The target is tRNA pseudouridine synthase A from a Saprospiraceae bacterium: MRFLVYCSFVGTNYIGWQNQPNGTSVQASLEAALSIFFNINTSIVGCGRTDSGVHGRNYAFHFDTKDLFDPEFFVFKVNKLLPRDIVIHTVVSVDETFHARFSATSRRYIYRIHTNKDPFISQFSWHFDRIKPDSIGIMNETAQFLIGLSDFASFAKTGSDNKTTLCNLIQCEWHSFDTRIELHIEANRFLRGMVRLIVGGCVNIAVGKLEMELMKKLSLEGQMLPYAFSVPAHGLTFEGVRY

The starting binder is a nanobody: QVQLQESGGGLVQAGGSLTLSCAVSGLTSRNDAVGWFRQAPGKEREFVAAIFWFYEIIYYTDSVKGRFTISRDNAKNTVFLQMNSLKPEDTAVYYCAAGKIYDLSGMRPEGSYDYWGQGTQVTVSS

The predicted pose of the binder on its target:
């Protein structure tokens, strides 16, 4: 029997979602708790990878078990076993052909920036004070160009093992709230590191390091952009998956 | 107390569009789902579409896939059914319903839904 679980996590102390040989992953922490609950080694499959330090809200994974269990008791007991920075929200029985990764039709992220130093938001937002209020317009012009793009090779992390760099970008929009700035972005899939590179590109245009017309030309050609950089992971939160 | 109220029904020409709204209050469980059902005259009530209140797990009946879109706005406490490319066979009373879903196959049967709205009439003329 297969089950879909929604969870949330603060990524600060983790080396990402995915199990890796050189640190503690969110996946490993969840697998440990489930294995205790079922008293058997229990593996899980996530809806996507997240980089080290990236946060997750309403993230989804599936697992298989032969055991019968009460869903509400499962949520209660597994949460008592999890670290303080990981919570599961619900469990739902699904068909055995359902797949947390491949059944998903879209994923959504928010990248958060704040321009005034603020210790109460700095864990979940990048402090960057070189963005002016009038920069939101040009950042959204950049976002509108990206929505029209099909091939995101310019925003693929170097050395990534991609079968394709084609993505369907459904939403890409910058919002400003006084001293806080957010990118809301949704696609059918993302390349590894893609969102953080997109934010870096938008920031480079906003501060005048990268000209818009050069960005458009190189993006259409699939070429790496000048001054490309990945913005800090802690400003990025996975915000949902659609099935 | 869970409360549901539909709005947005009416008369529309074939090929036209209509948006139904369901005002929802009292949903507190992470397993809560909201569904749309419809009943044509002389027929059994049938499943149209459903969505979880807190997550985007979405089901459509086959006859509406690609034409109808279910969505939610938790800030407005509302579930929407955007109906495009309407056909005369879409004529029915449309009901909004809510229930707790612990198995995704349970999103389709009306027996999974404990709370129901009054219904709103949709009429598609040819």
């Amino acid at each position: 029997m297969r089950f879909l679980v929604y969870c949330s996590f603060v990524g600060t102390n983790y080396i990402g979602w995915q199990n890796q040989p050189n640190g503690t992953s969110v996946q490993a922490s969840l697998e440990a708790a489930l294995s205790i609950f079922f008293n058997i080694n229990t593996s899980i499959v996530g809806c996507g990878r997240t980089d080290s330090g990236v946060h997750g809200r309403n993230y989804a994974f599936h697992f298989d078990t032969k055991d019968l269990f009460d869903p509400e008791f499962f949520v209660f007991k597994v949460n008592k076993l999890l670290p303080r920075d990981i919570v599961i929200h619900t469990v739902v029985s699904v068909d055995e052909t359902f797949h947390a990764r491949f059944s998903a039709t879209s994923r959504r992220y928010i990248y958060r920036i704040h321009t005034n130093k603020d210790p109460f938001i700095s864990q979940f937002s990048w402090h960057f004070d070189r963005i002016k209020p009038d920069s939101i317009g040009i950042m959204n012009e950049t976002a509108q160009f990206l929505i029209g793009l099909s091939d995101f090779a310019s925003f693929a992390k170097t050395g990534s093992d991609n079968k394709t760099t084609l993505c369907n970008l459904i939403q890409c929009e910058w919002h400003s709230f006084d001293t806080r700035i957010e990118l809301h972005i949704e696609a059918n899939r993302f390349l590894r590191g893609m969102v953080r590179l997109i934010v870096g590109g938008c920031v480079n245009i906003a501060v005048g390091k990268l000209e818009m017309e050069l960005m458009k030309k190189l993006s259409l050609e699939g070429q790496m952009l000048p001054y490309a950089f990945s913005v800090p992971a802690h400003g990025l939160t996975f915000e949902g998956v659609r099935y | 107390q869970v409360q549901l109220q539909e709005s947005g029904g009416g008369l529309v020409q074939a090929g036209g569009s209509l948006t139904l709204s369901c005002a929802v209050s009292g949903l507190t469980s992470r397993n809560d789902a909201v569904g749309w059902f419809r009943q044509a005259p002389g027929k059994e009530r049938e499943f149209v579409a459903a969505i979880f209140w807190f997550y985007e797990i979405i089901y459509y009946t086959d006859s509406v896939k690609g034409r109808f879109t279910i969505s939610r706005d938790n800030a407005k406490n509302t579930v929407f059914l955007q109906m495009n490319s309407l056909k005369p066979e879409d004529t029915a009373v449309y009901y909004c319903a809510a229930g707790k879903i612990y198995d995704l196959s349970g999103m389709r049967p009306e027996g999974s839904y404990d709370y129901w709205g009054q219904g709103t009439q949709v009429t598609v003329s040819s």

The site centers on target strand residues Y6, H89, T90, V92 and S93, flanked by P71 and E72 in a helix and by R242 and Y243 at the chain's end. Numbering runs sequentially along each chain, without an antibody scheme. All structures and binding outcomes here are computed, not measured. Each variant is compared with the parent sequence, the best design up to that point.

## F52R/I57V

What happens when CDR2 takes F52R/I57V? The pair is predicted to weaken binding greatly. In the parent, F52 rests on target V92 and I57 on target Y6, but the variant has no reliable placement. Adding charge and trimming a side chain probably suit this hydrophobic patch poorly.

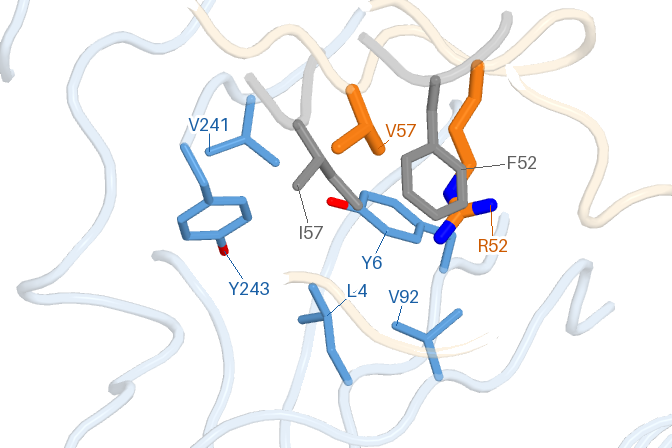
F52R/I57V near target Y6, V92 and Y243, with old side chains gray, new ones orange and target residues blue. Each close-up shows one of several predicted models, with close polar atoms joined by dashes; the text counts only contacts that most of the models share.

## R30F/D103R

How does R30F/D103R, spanning CDR1 and CDR3, fare? It comes out far behind in the prediction. Binder R30 originally lies against target H89 and T90, and D103 against target S93. The variant's position is too uncertain to show which mutation does the harm.

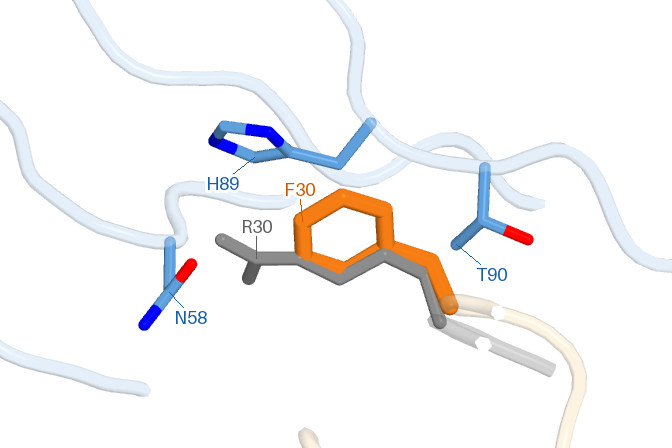
R30F beside target N58, H89 and T90.

## Y102L

What does Y102L do in CDR3? It is predicted to destabilize the complex severely. The tyrosine leans on target P71 and hydrogen-bonds to target E72, while its backbone pairs with target S93. Leucine yields no dependable binding arrangement, suggesting that the ring, the hydroxyl or both matter.

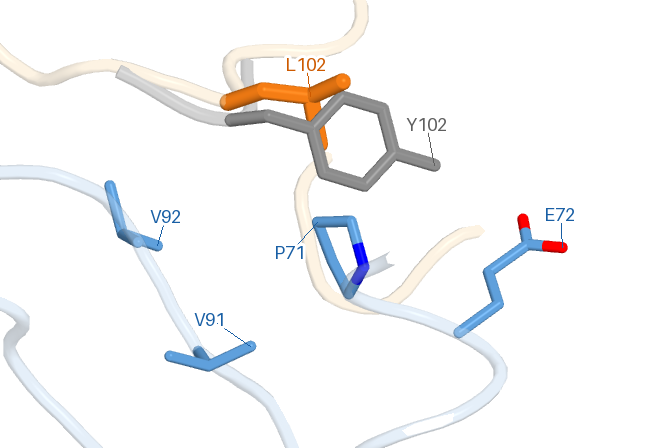
Y102L with target P71, E72 and V92.

## E56W/D103S

What comes of replacing acidic residues in CDR2 and CDR3 with E56W/D103S? This is predicted to improve binding, and it becomes the parent sequence.

W56 gives up the salt bridge to target R242 but still lies against it and keeps the backbone hydrogen bond to target Y243. S103 touches target S93 as aspartate did. Meanwhile, binder I58 loses its backbone bond to target Y243, and binder L104 leaves target V92. Tryptophan's broad ring against arginine could explain the gain, though neither mutation is tested alone.

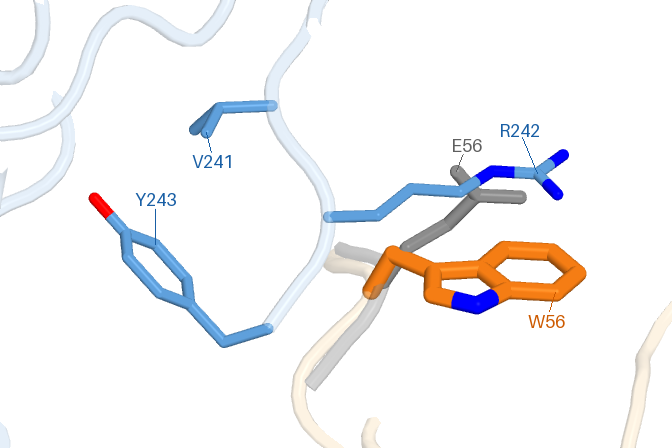
E56W alongside target V241, R242 and Y243.

## N31L/I57Y

Where does N31L/I57Y, in CDR1 and CDR2, lead? The variant is predicted to bind much more weakly and cannot be placed with confidence. Leucine cannot supply N31's side-chain hydrogen bond to target T90, and tyrosine may be too bulky where I57 meets target L4 and Y6.

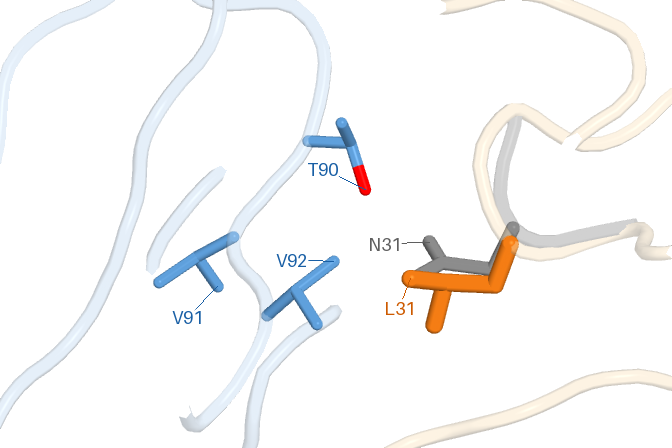
N31L, overlaid on the parent's pose, near target T90, V91 and V92.

## R30L/Y102I

And aliphatic residues in CDR1 and CDR3, through R30L/Y102I? They are predicted to impair binding heavily. The parent sets R30 against target H89 and Y102 against target P71 and E72, while the variant finds no convincing fit. Losing the tyrosine may be enough, as with Y102L.

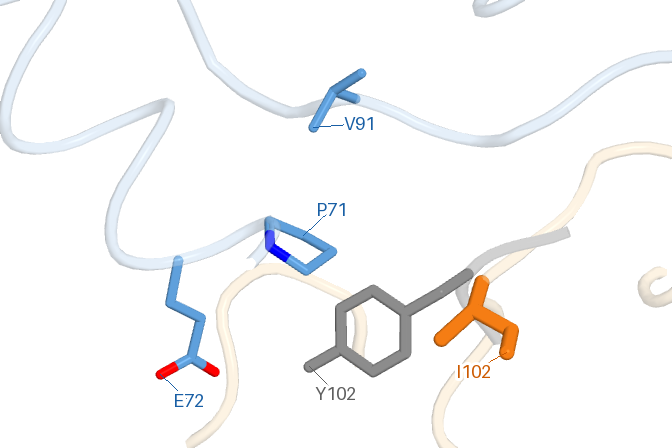
Y102I beside target P71, E72 and V91.

## Y55N/S103Q

What if Y55N/S103Q puts amides in CDR2 and CDR3? The prediction leaves this pair far behind. Y55 covers target Y6, N58 and T90. The smaller N55 hydrogen-bonds with the latter two and touches target H89, but leaves Y6, and Q103 only grazes target V92 and S93. The nanobody shifts, making new CDR1 contacts while pulling F52 off target V92 and W56 off target R242.

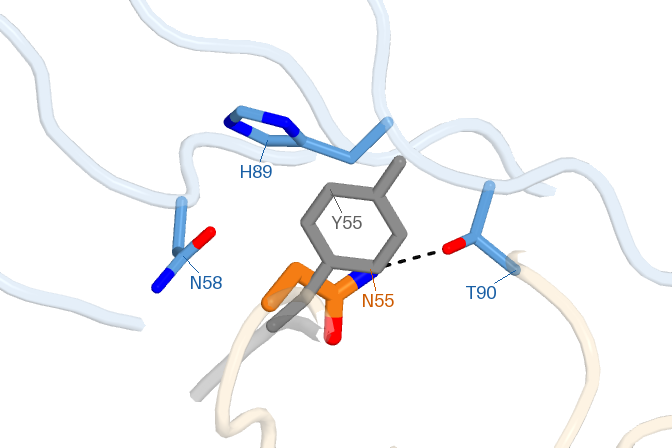
Y55N near target N58, H89 and T90, with the parent overlaid on the variant's pose.

## R30K/Y102H

How about R30K/Y102H, which keeps a CDR1 charge and a CDR3 ring? It is predicted to weaken binding. K30 merely brushes target H89, where arginine sat firmly. H102 retains the contacts with target P71 and S93 but loses the hydrogen bond to target E72, which gains a salt bridge with binder K100. Keeping a ring may be why the setback is milder than with leucine or isoleucine.

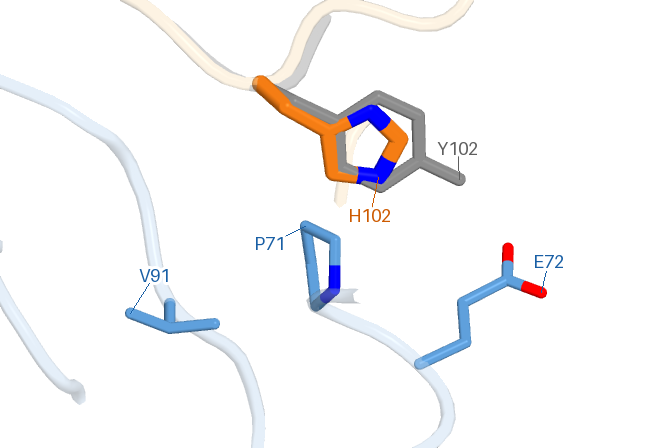
Y102H with target P71, E72 and V91.

## W53Y/I58T

What follows from W53Y/I58T in CDR2? The variant is predicted to bind more tightly, and both mutations carry forward. Binder position 53 has no lasting target contact before or after. Where I58 hardly reached target Y243, T58 restores the backbone pairing and also hydrogen-bonds to that backbone through its side chain. Binder I57 gains contact with Y243 too. The threonine hydroxyl is a plausible contributor, but W53Y may share the credit.

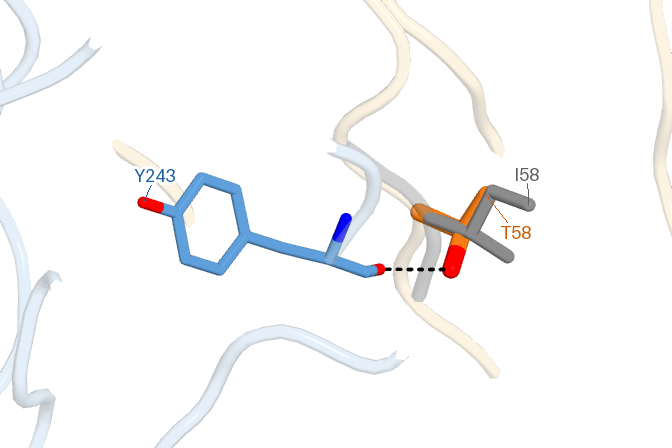
I58T next to target Y243.

## Y55F/L104Y

What is the effect of Y55F/L104Y, across CDR2 and CDR3? It is predicted to destabilize the complex considerably. F55 keeps target H89 but loses Y6, N58 and T90. Y104 retains target S93 and V94 while trading F98 for V92. The binder moves, and W56 loses its backbone bond to target Y243. The missing hydroxyl, the added bulk or both could be responsible.

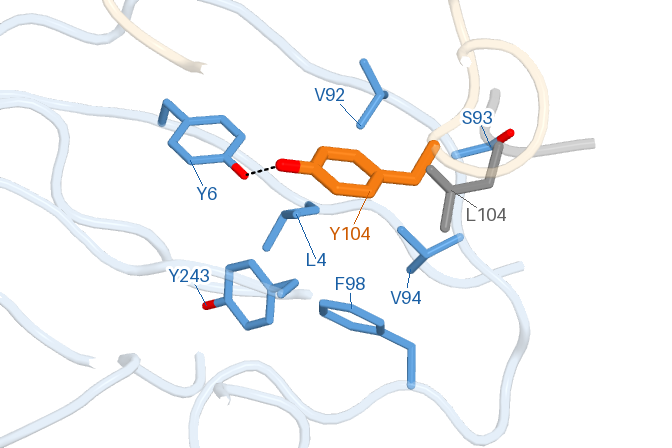
L104Y among target V92, S93, V94 and F98.

## T58I/L104Y

How does T58I/L104Y, with its CDR2 reversion, compare? It also comes out far behind in the prediction. Binder I58 loses threonine's hydrogen bonds to target Y243, and Y104 keeps target S93 and V94 but loses F98. Both L104Y variants fare poorly, hinting that tyrosine fits badly, although neither isolates it.

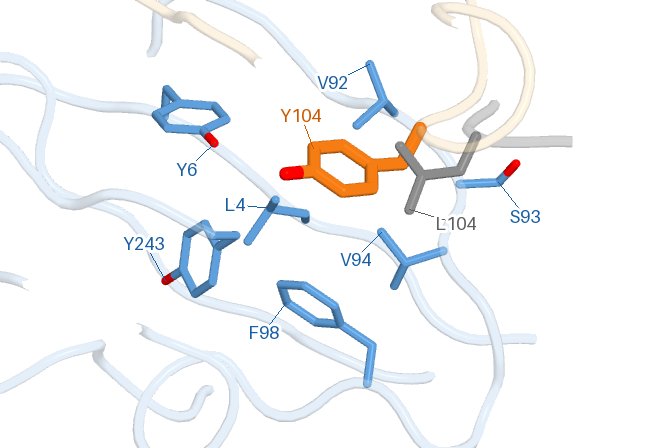
L104Y with target S93, V94, F98 and Y243.

## D114N

Does D114N in CDR3 change anything? Predicted binding stays about the same, so the parent sequence stands. Neither side chain makes steady contact with the target, and this charge appears to matter little.

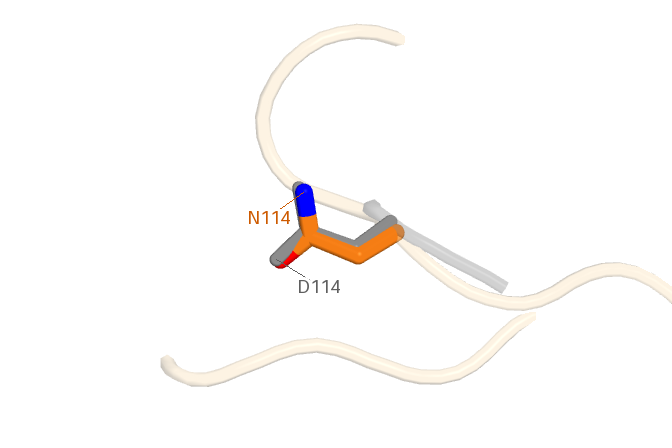
D114N, with no target residue close enough to draw.

## D32Y

What does D32Y do in CDR1? It is predicted to strengthen binding and joins the parent sequence. Neither residue consistently touches the target, so the effect is probably indirect. Binder R30 gains a hydrogen bond to target N58, and F52 settles against target Y6 and T90. In exchange, binder N31 loses its bond to target T90, I57 leaves target L4, and T58 loses its backbone pairing with target Y243.

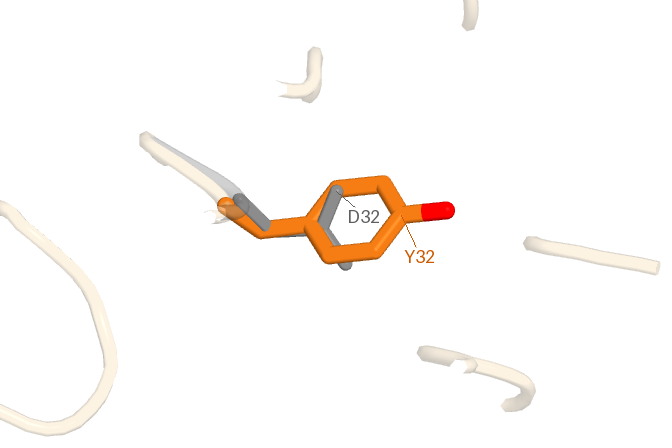
D32Y, with no target residue near enough to show.

## Y55N

What about Y55N by itself? It is predicted to impair binding sharply. Asparagine still hydrogen-bonds to target T90 and now touches H89, but the ring's packing against target Y6, N58 and T90 is gone. The binder shifts, and its R30 loses target N58 and H89. A hydrogen bond apparently cannot stand in for the aromatic surface.

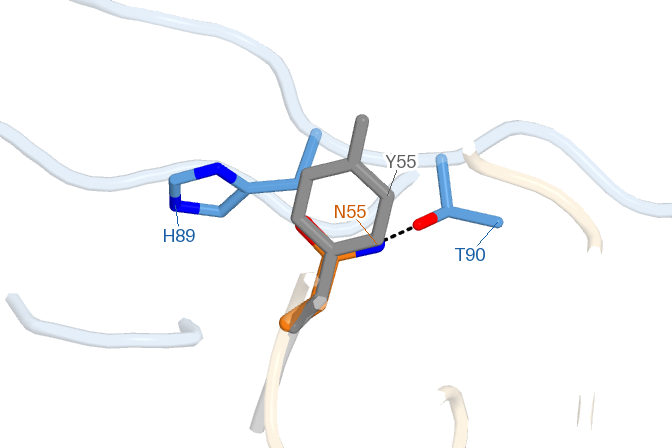
Y55N beside target H89 and T90, with the parent overlaid on the variant's pose.

## F54R

How does CDR2 respond to F54R? The variant is predicted to bind far more weakly. F54 only skims target N58 and arginine makes no stable contact, so direct contacts explain little. Binder F52 loses target Y6 and T90, and W56 loses target R108, suggesting that F54 helps shape the loop.

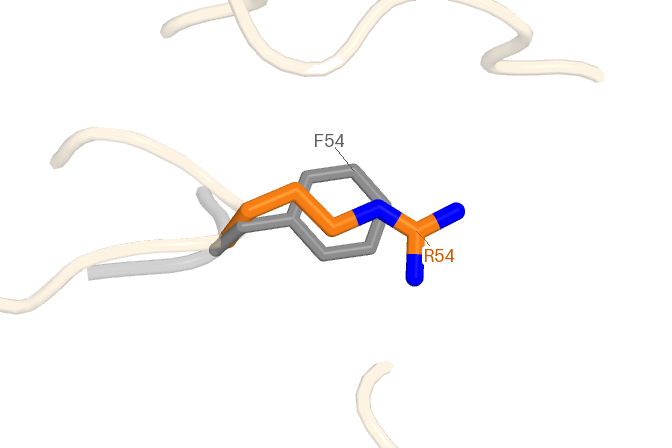
F54R, with no target residue within drawing range.

## L104I

What does swapping isomers with L104I do in CDR3? It is predicted to weaken binding greatly. Isoleucine keeps the backbone bond to target S93 and the contact with V94, but exchanges V92 for F98. Despite some gains elsewhere, binder F52 loses target Y6 and T90, and Y55 loses target N58. Branching closer to the backbone may change how the nanobody sits.

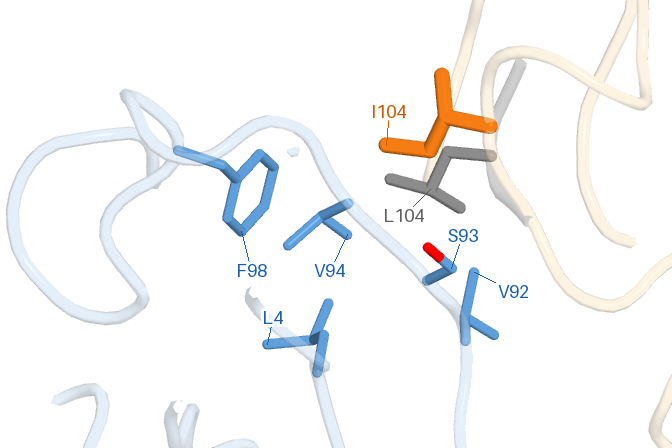
L104I among target V92, S93, V94 and F98.

## What the target wants

The best design carries D32Y/W53Y/E56W/I58T/D103S and comes out far ahead of the start in the prediction, with a confidently modelled interface: QVQLQESGGGLVQAGGSLTLSCAVSGLTSRNYAVGWFRQAPGKEREFVAAIFYFYWITYYTDSVKGRFTISRDNAKNTVFLQMNSLKPEDTAVYYCAAGKIYSLSGMRPEGSYDYWGQGTQVTVSS

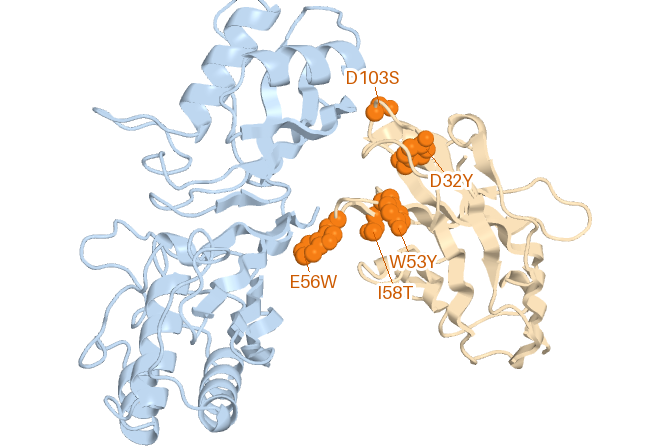
The final complex, with the target pale blue, the binder pale orange and side chains that differ from the start as orange spheres.

The predictions favor an aromatic, hydrophobic CDR2. Binder F52, Y55 and I57 cover the patch around target Y6, T90 and V92, with Y55 also hydrogen-bonding to T90. Binder W56 lies against target R108, V241 and R242 and pairs its backbone with Y243.

In CDR3, they favor tyrosine at 102 for target P71 and E72, and leucine at 104 for target V92 and V94, both with backbone bonds to target S93. Long, positively charged side chains complete the interface, with binder K100 reaching target E72 and binder R30 reaching target N58 and H89. Aromatic residues at binder positions 32 and 54 seem to help indirectly.

The clearest things to avoid, judging by single-mutation predictions, are removing the ring at binder position 54, 55 or 102 and moving the branch at 104. Replacements at binder positions 30, 31, 52 and 57 also look unfavorable, but that evidence comes only from paired mutations.